Side-chain swaps in a minibinder for a DUF3572 family protein

Our target is a DUF3572 family protein from Sphingorhabdus lutea, possibly just one domain of it.

Target sequence: MTPDLIALQALAWIMSDTPRAERFLAMTGHSADSLRSAIADPSNLAAVINFLENYEPDLIACAEHMGINPMDLVSARHILDGSKNEEGYIC

We start from this 94-residue minibinder: MKEELLEELRNEFKKFIKEEMPKKIKEIEKIKDKEEKLKKKEEAVDFLIEEFEEYKKIVKFIIEEKFDKILELYHYPGGTFMKKFIEILKKVKQ

A model of the two together, with the target as the first chain:
Amino acid sequence: MTPDLIALQALAWIMSDTPRAERFLAMTGHSADSLRSAIADPSNLAAVINFLENYEPDLIACAEHMGINPMDLVSARHILDGSKNEEGYIC
Amino acid sequence: MKEELLEELRNEFKKFIKEEMPKKIKEIEKIKDKEEKLKKKEEAVDFLIEEFEEYKKIVKFIIEEKFDKILELYHYPGGTFMKKFIEILKKVKQ
């Protein structure tokens, strides 16, 4: 599973619990509408995983739900952070 | 009664999202065209947002006892989760 799809599955896990979803949206500054448009940018997908890294029990629980190692989530975030720091990578 | 309904609804919403999103991601993973793949990823996020917002409306209307608003959602559902809510209501009424 590619890093972007890993991040999307993590987002689903976050959104499945209302208090967690509200904290995520508050921390990232996204509204529901802005999140819809934001996922084309790898840095916004990395922010999803970064939210989990800020609270280890969530990182572990999300990884367990996905059937992966917590370090696989961290690795996906590194790839998302490093693959494109800006849209229009070609510049 | 109200607390029991809200707890059942919360558990079913968590289950619904946790079951549906992996299915969508598996379908997205099979897409080779980059433009089509991005569109499907955006649609998956739309799904999350729409179902989350609809779930919150249902919870709010239950807490506020605005059952006329719940009936309106039943007739004009915005997402798939509303159908599961109706099934939960039928179980609780029995």
């Amino acid at each position: 599973m590619t890093p972007d799809l890993i991040a999307l599955q993590a987002l689903a896990w976050i959104m499945s619990d209302t208090p967690r979803a509200e904290r995520f949206l508050a921390m990232t500054g996204h509204s529901a509408d802005s999140l819809r448009s934001a996922i084309a940018d790898p840095s916004n997908l990395a922010a999803v995983i970064n939210f989990l890294e800020n609270y280890e029990p969530d990182l572990i629980a999300c990884a367990e739900h996905m059937g992966i190692n917590p370090m696989d989530l961290v690795s996906a975030r590194h790839i998302l952070d490093g693959s494109k720091n800006e849209e229009g990578y070609i510049c | 009664m109200k607390e029991e309904l809200l707890e059942e609804l919360r558990n079913e919403f968590k289950k619904f999202i946790k079951e549906e999103m992996p299915k969508k991601i598996k379908e997205i993973e099979k897409i080779k065209d980059k433009e089509e793949k991005l569109k499907k990823k955006e649609e998956a996020v739309d799904f999350l947002i729409e179902e989350f917002e609809e779930y919150k409306k249902i919870v709010k209307f239950i807490i506020e006892e605005k059952f006329d608003k719940i009936l309106e959602l039943y007739h004009y559902p915005g997402g798939t989760f509303m159908k599961k809510f109706i099934e939960i209501l039928k179980k609780v009424k029995q």

The binder lays its first two helices against a largely helical surface. From helix 1, F13, I17, M21 and I25 cover a stretch of the target running from S16 through A12 to L5. From helix 2, V45, L48, I49 and F52 meet a hydrophobic patch that includes target L11, M15, L35 and I39. Around these, binder K14, K41, D46 and K56 form salt bridges with target D17, D4, R36 and E22, respectively.

Every structure here is a model, and whether a swap strengthens binding, weakens it or leaves it alone is decided by computation, not measurement. Each trial makes its swaps in the best binder so far, the incumbent, and is compared with it.

Trial 1. We begin with K41M+E42Q+E53K, all in helix 2. K41 pairs with target D4 and lies against L5 and L8, E42 touches target I39, and E53 grazes target A32. The variant outperforms the start in silico and becomes the incumbent. M41 now reaches target I39 too, Q42 hydrogen-bonds to the backbone of target R36, and K53 pairs with target D33. Binder K37 takes over the bridge to target D4 and bonds to T2, while binder E29 bonds to the backbone of target M1. Methionine plausibly suits the leucines, and lysine the acid, but the swaps share the credit.

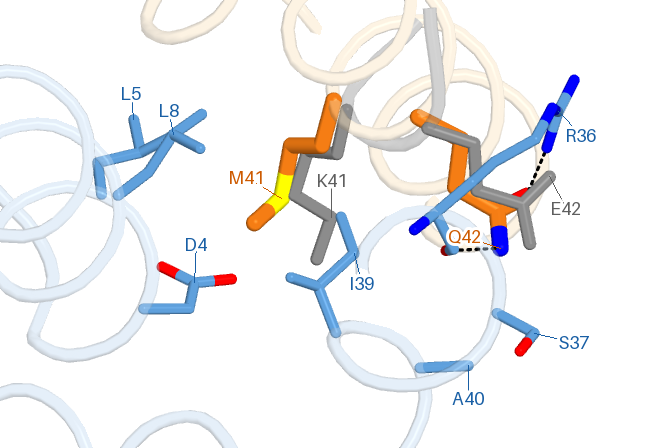
K41M+E42Q beside target D4, L5, L8, R36 and I39, with old side chains gray, new ones orange and target residues blue. Dashes in these pictures mark polar contacts in a single prediction; the discussion ignores those that don't recur across predictions.

Trial 2. Next is I28Q+A44L. I28, in helix 1, rests on target L5, and A44, in helix 2, just reaches target L8. In silico, the pair underperforms. Q28 still meets target L5 and L44 settles against L8, but binder E29 loses its hydrogen bond. A polar amide may be a poor partner for leucine, or the larger L44 may crowd the fit.

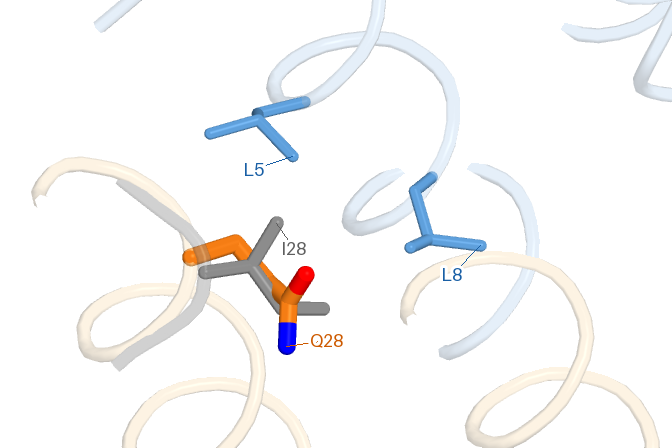
I28Q with target L5 and L8.

Trial 3. F13K+M41L+L48D involves both helices. F13 lies on target S16, M41 on target D4, L5, L8 and I39, and L48 on target L11, A12 and M15. This combination underperforms by a wide margin in silico. The model cannot place the binder reliably, so we have no new contacts to read. Burying aspartate in a hydrophobic patch is a likely cost, though the other swaps could contribute.

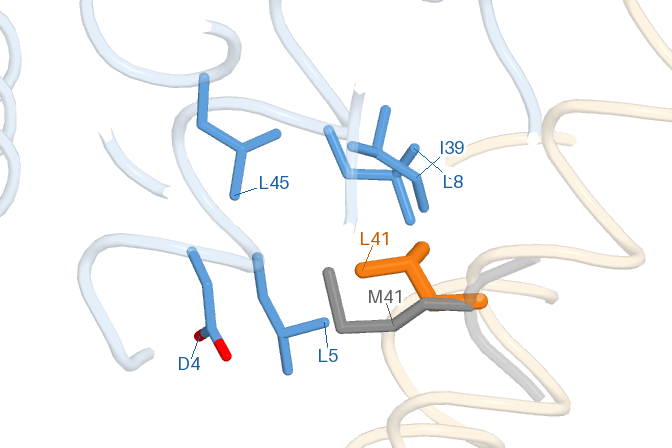
M41L, overlaid on the incumbent's pose, with target D4, L5, L8 and I39.

Trial 4. Consider K37L+F52M, in helix 2. K37 bonds to target T2, pairs with D4 and touches L5, while F52 covers target M15, T18 and A21. The result underperforms heavily in silico. Again, no dependable binding arrangement emerges. Leucine cannot make lysine's polar bonds, and methionine lacks the ring's broad face, so both ends of this contact strip may suffer.

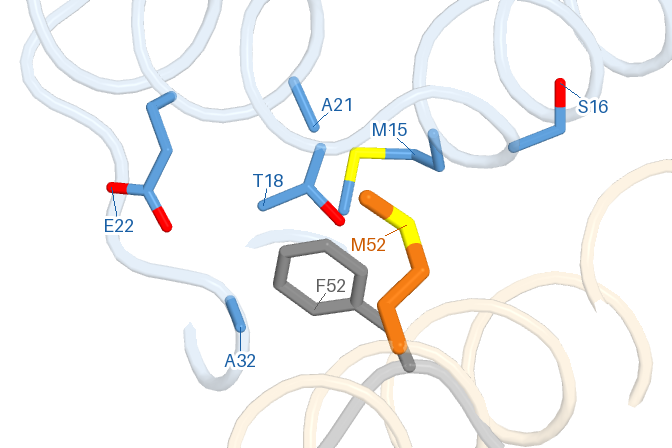
F52M, overlaid on the incumbent's pose, near target M15, T18 and A21.

Trial 5. Q42E+F52A+Y55A stays in helix 2. Q42 bonds to the backbone of target R36 and touches I39, F52 covers the patch around target M15, and Y55 skims target T18. It underperforms the incumbent in silico. Neither alanine keeps a lasting contact, and E42 stays in place without the backbone bond; binder E29 loses its bond too. Glutamate cannot donate a hydrogen bond as glutamine can, and the missing rings probably leave surface uncovered.

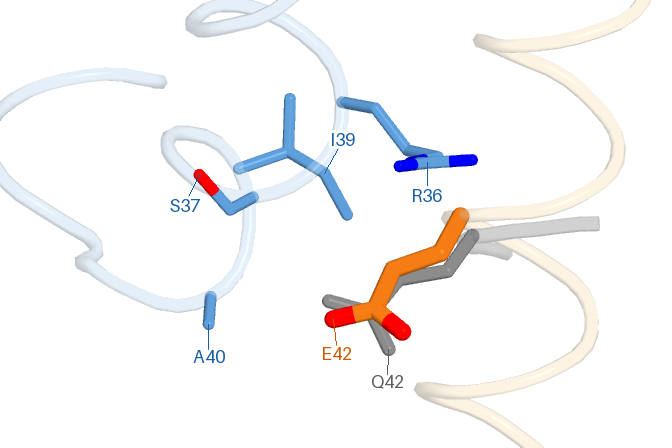
Q42E near target R36, S37, I39 and A40.

Trial 6. Now take I49V+Y55F, also in helix 2. I49 sits against target A32 and L35, and Y55 lightly brushes target T18. The variant roughly matches the incumbent in silico and is not kept. Both replacements make the same contacts as before, suggesting that the extra methyl and hydroxyl groups add little here.

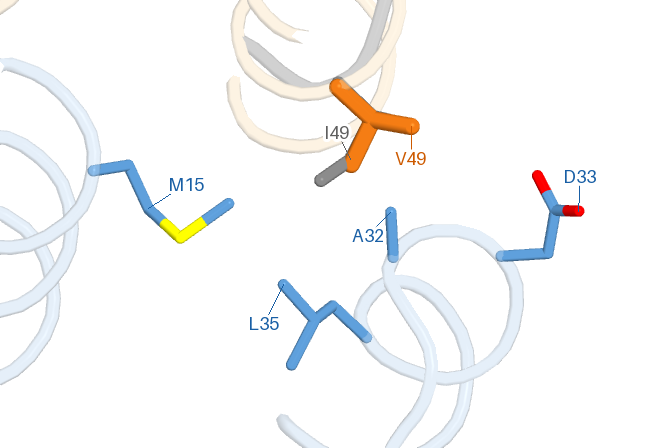
I49V among target M15, A32, D33 and L35.

Trial 7. In R10K+K84Y, R10 of helix 1 has a salt bridge to target D17, while K84 of helix 4 has no regular partner on the target. These swaps underperform in silico. Neither new residue holds a contact, and binder E29 loses its bond, although binder K14 and M21 pick up target S16 and L8. Lysine may lack the reach or geometry that lets arginine hold D17.

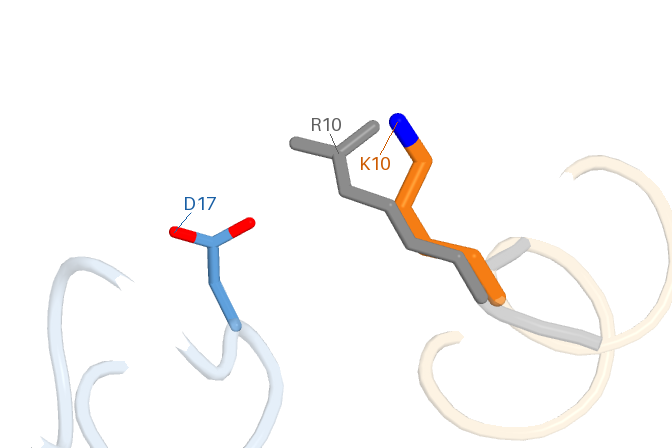
R10K and target D17.

Trial 8. We move to F13Q+V45D+K53R. F13 rests on target S16, V45 is seated against target L35, R36 and I39, and K53 pairs with target D33. In silico, the variant underperforms severely. Q13 makes only glancing contacts, D45 retains just target I39, and binder Q42 lets go of target R36. R53 still pairs with target D33 but approaches the positive R36. A new bridge from binder E50 to R36 does not compensate. Charge at the hydrophobic seat of position 45 is a plausible culprit.

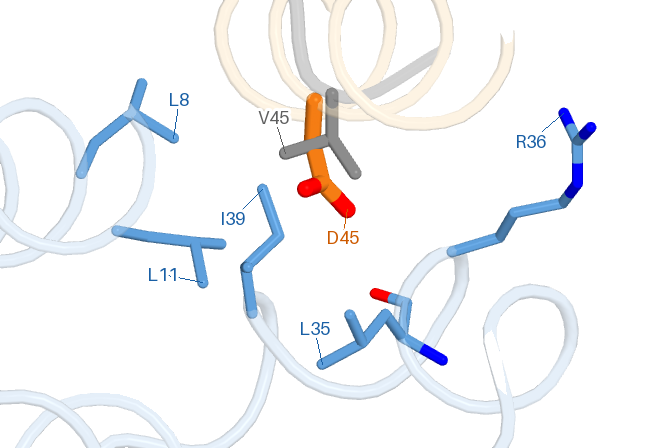
V45D amid target L8, L11, L35, R36 and I39.

Trial 9. Here we have K14P+I49V. K14, in helix 1, forms a salt bridge with target D17, and I49 touches target A32 and L35. This pair outperforms the incumbent in silico and replaces it. P14 lies against target S16, V49 keeps both its partners, and binder K56 gains target T18. Binder E29 gives up its hydrogen bond, and M41 its contact with target I39. Since I49V was part of a tie in trial 6, proline is the likelier contributor, though it is not isolated. Proline usually disrupts helices, but here its compact ring may fit snugly against the target.

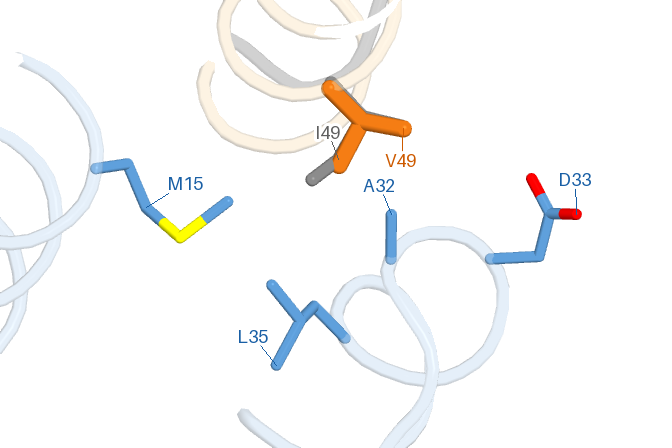
I49V beside target M15, A32, D33 and L35.

Trial 10. F13H+M82A changes the ring on target S16 and a helix 4 methionine with no consistent target contact. It underperforms the new incumbent in silico. H13 only grazes target S16, although binder M21 and F52 gain neighbors. The smaller, more polar ring may cover this spot less well, and A82 could weaken the binder's own packing.

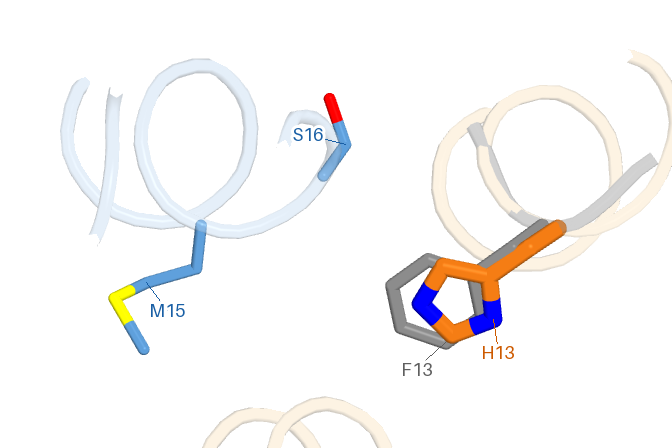
F13H next to target M15 and S16.

Trial 11. With E43D+K93L, we alter a helix 2 residue and a loop residue, neither regularly in touch with the target. The variant draws about level in silico, so the incumbent stays. D43 forms a salt bridge with target R36, the backbone of binder Q42 also bonds to R36, and L93 remains uninvolved. Perhaps another bridge adds little because binder D46 already pairs with that arginine.

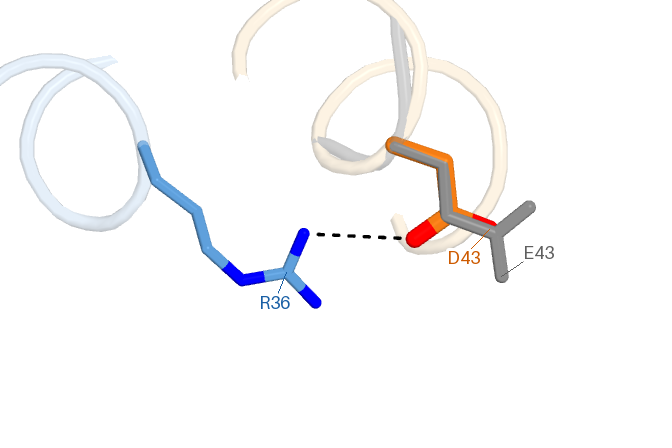
E43D and target R36.

Trial 12. We turn to F52K+K56R, in helix 2. F52 covers target M15, T18, A21 and A32, while K56 touches target T18 and pairs with E22. In silico, this design underperforms. K52 hydrogen-bonds to target T18 and the backbone of M15, R56 scarcely reaches target E22, and binder V49 loses target L35. The new bonds apparently cannot repay the lost packing and salt bridge.

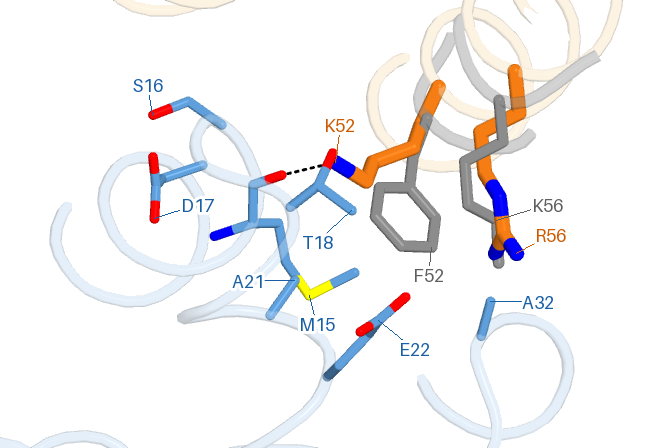
F52K+K56R near target M15, T18, A21, E22 and A32.

Trial 13. P14L+K56R replaces the proline on target S16 and the lysine that meets target T18 and E22. The variant underperforms sharply in silico. L14 makes only faint contact with target S16, and R56 keeps the bridge to target E22 without the T18 contact. Leucine may not reproduce proline's close fit, although these modest contact changes do not fully explain so large a drop.

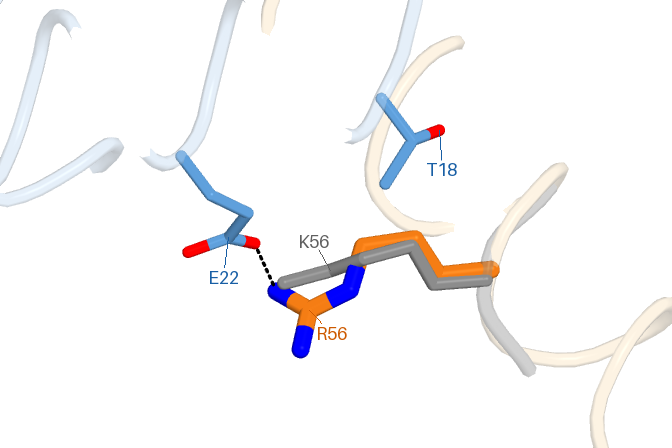
K56R with target T18 and E22.

Trial 14. Next comes F13H+E29S+I86A. In helix 1, F13 lies on target S16 and E29 on target L5; I86, in helix 4, has no sustained target contact. Together they underperform in silico. H13 loses its hold, S29 hardly reaches target L5, and A86 stays clear of the target. Binder M21 and F52 gain neighbors, as in trial 10, but thinner contact at two points along helix 1 may outweigh that.

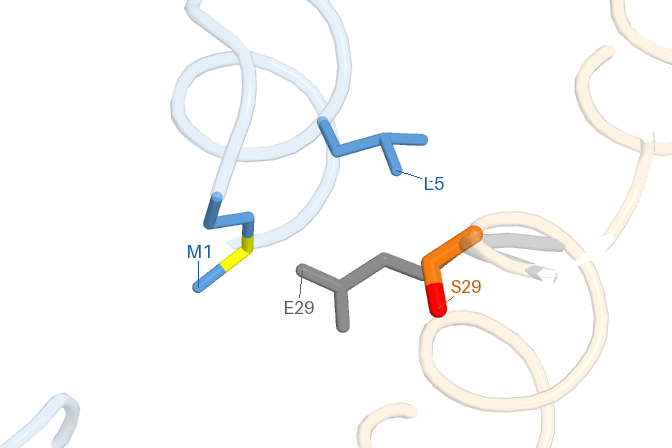
E29S beside target M1 and L5.

Trial 15. Q42M+V49I returns us to helix 2, where Q42 bonds to the backbone of target R36 and V49 touches target A32 and L35. The pair underperforms in silico. Both positions keep their neighbors, and binder I25 and M41 gain target M1 and I39, but the backbone bond disappears. As in trial 5, losing the amide is a reasonable suspect, especially since position 49 looked tolerant in trial 6.

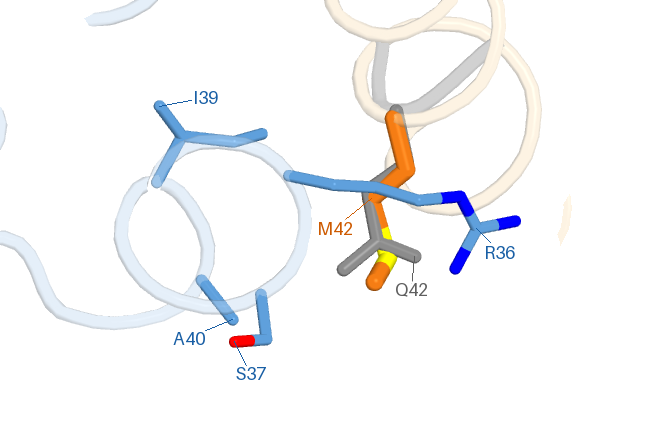
Q42M against target R36, S37, I39 and A40.

Trial 16. F13H+K37N alters the ring on target S16 and the lysine that holds target T2, D4 and L5. In silico, it underperforms by a long way. The binder shifts position, N37 keeps no lasting contact, and H13 merely skims target S16. Binder P14 and L48 lose target S16 and M15. The other F13H variants fell less far, which suggests that short, neutral asparagine adds a cost of its own.

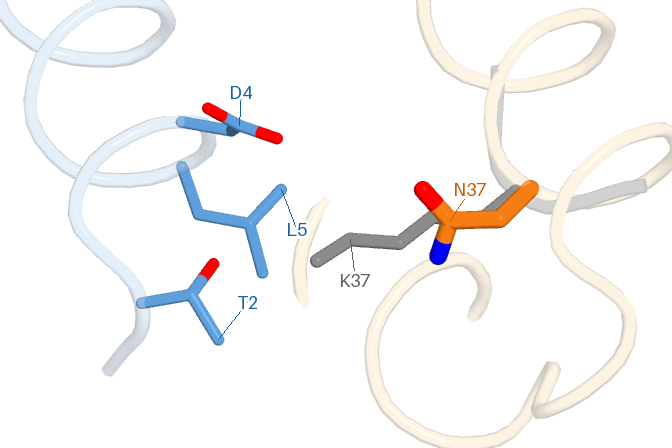
K37N near target T2, D4 and L5.

Trial 17. F13D+I25M lies within helix 1, where F13 meets target S16 and I25 meets target L8 and Q9. This design underperforms greatly in silico. M25 adds target L5, and binder R10 and E29 regain their polar bonds. However, D13 hardly touches target S16, and binder P14 and L48 again lose their contacts with S16 and M15. Removing the ring may loosen this region, and an acid near target D17 could make matters worse.

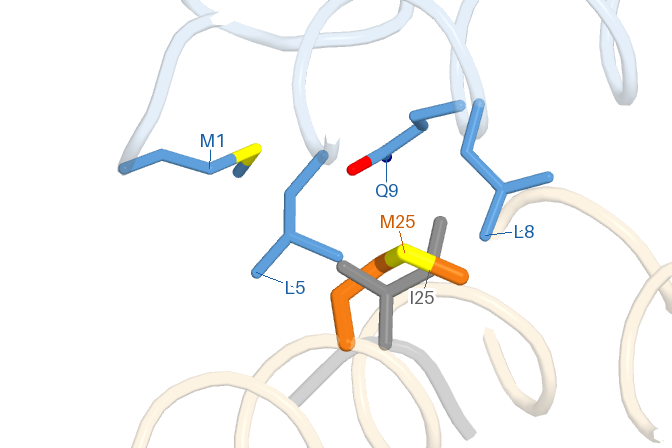
I25M with target M1, L5, L8 and Q9.

The best design overall is the one from trial 9, carrying K14P+K41M+E42Q+I49V+E53K. It outperforms the start in silico, and its interface is predicted with confidence.

Final sequence: MKEELLEELRNEFPKFIKEEMPKKIKEIEKIKDKEEKLKKMQEAVDFLVEEFKEYKKIVKFIIEEKFDKILELYHYPGGTFMKKFIEILKKVKQ

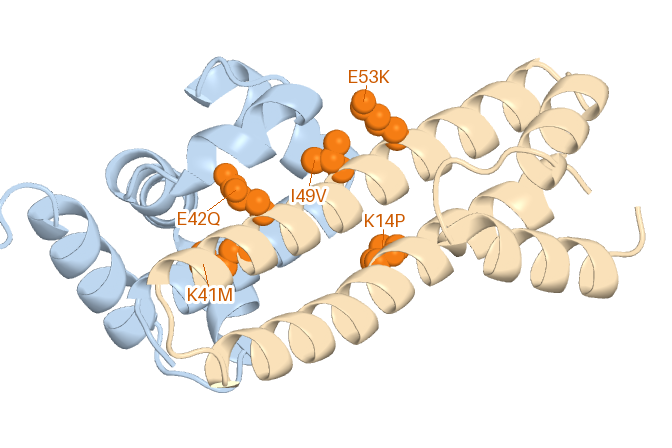
The final complex, with the target pale blue, the binder pale orange and side chains that differ from the start as orange spheres.

So what does this target want? Because swaps always came in groups, these are inferences about what the predictions favor. First comes a hydrophobic center: binder M41 over target L5 and L8, V45 and L48 against the patch formed by target L11, M15, L35 and I39, and valine or isoleucine at binder position 49. The predictions also favor phenylalanine at binder positions 13 and 52, since every variant replacing either underperforms, and proline at 14, beside target S16.

Around that center, they favor well-placed polar partners: binder K37 for target T2 and D4, the Q42 amide for the backbone of target R36, and binder K53 and K56 for target D33 and E22. They argue against acids at binder positions 13, 45 and 48, and against trading an aromatic ring for hydrogen bonds. An extra salt bridge need not improve predicted binding, and the favored designs keep the hydrophobic center intact.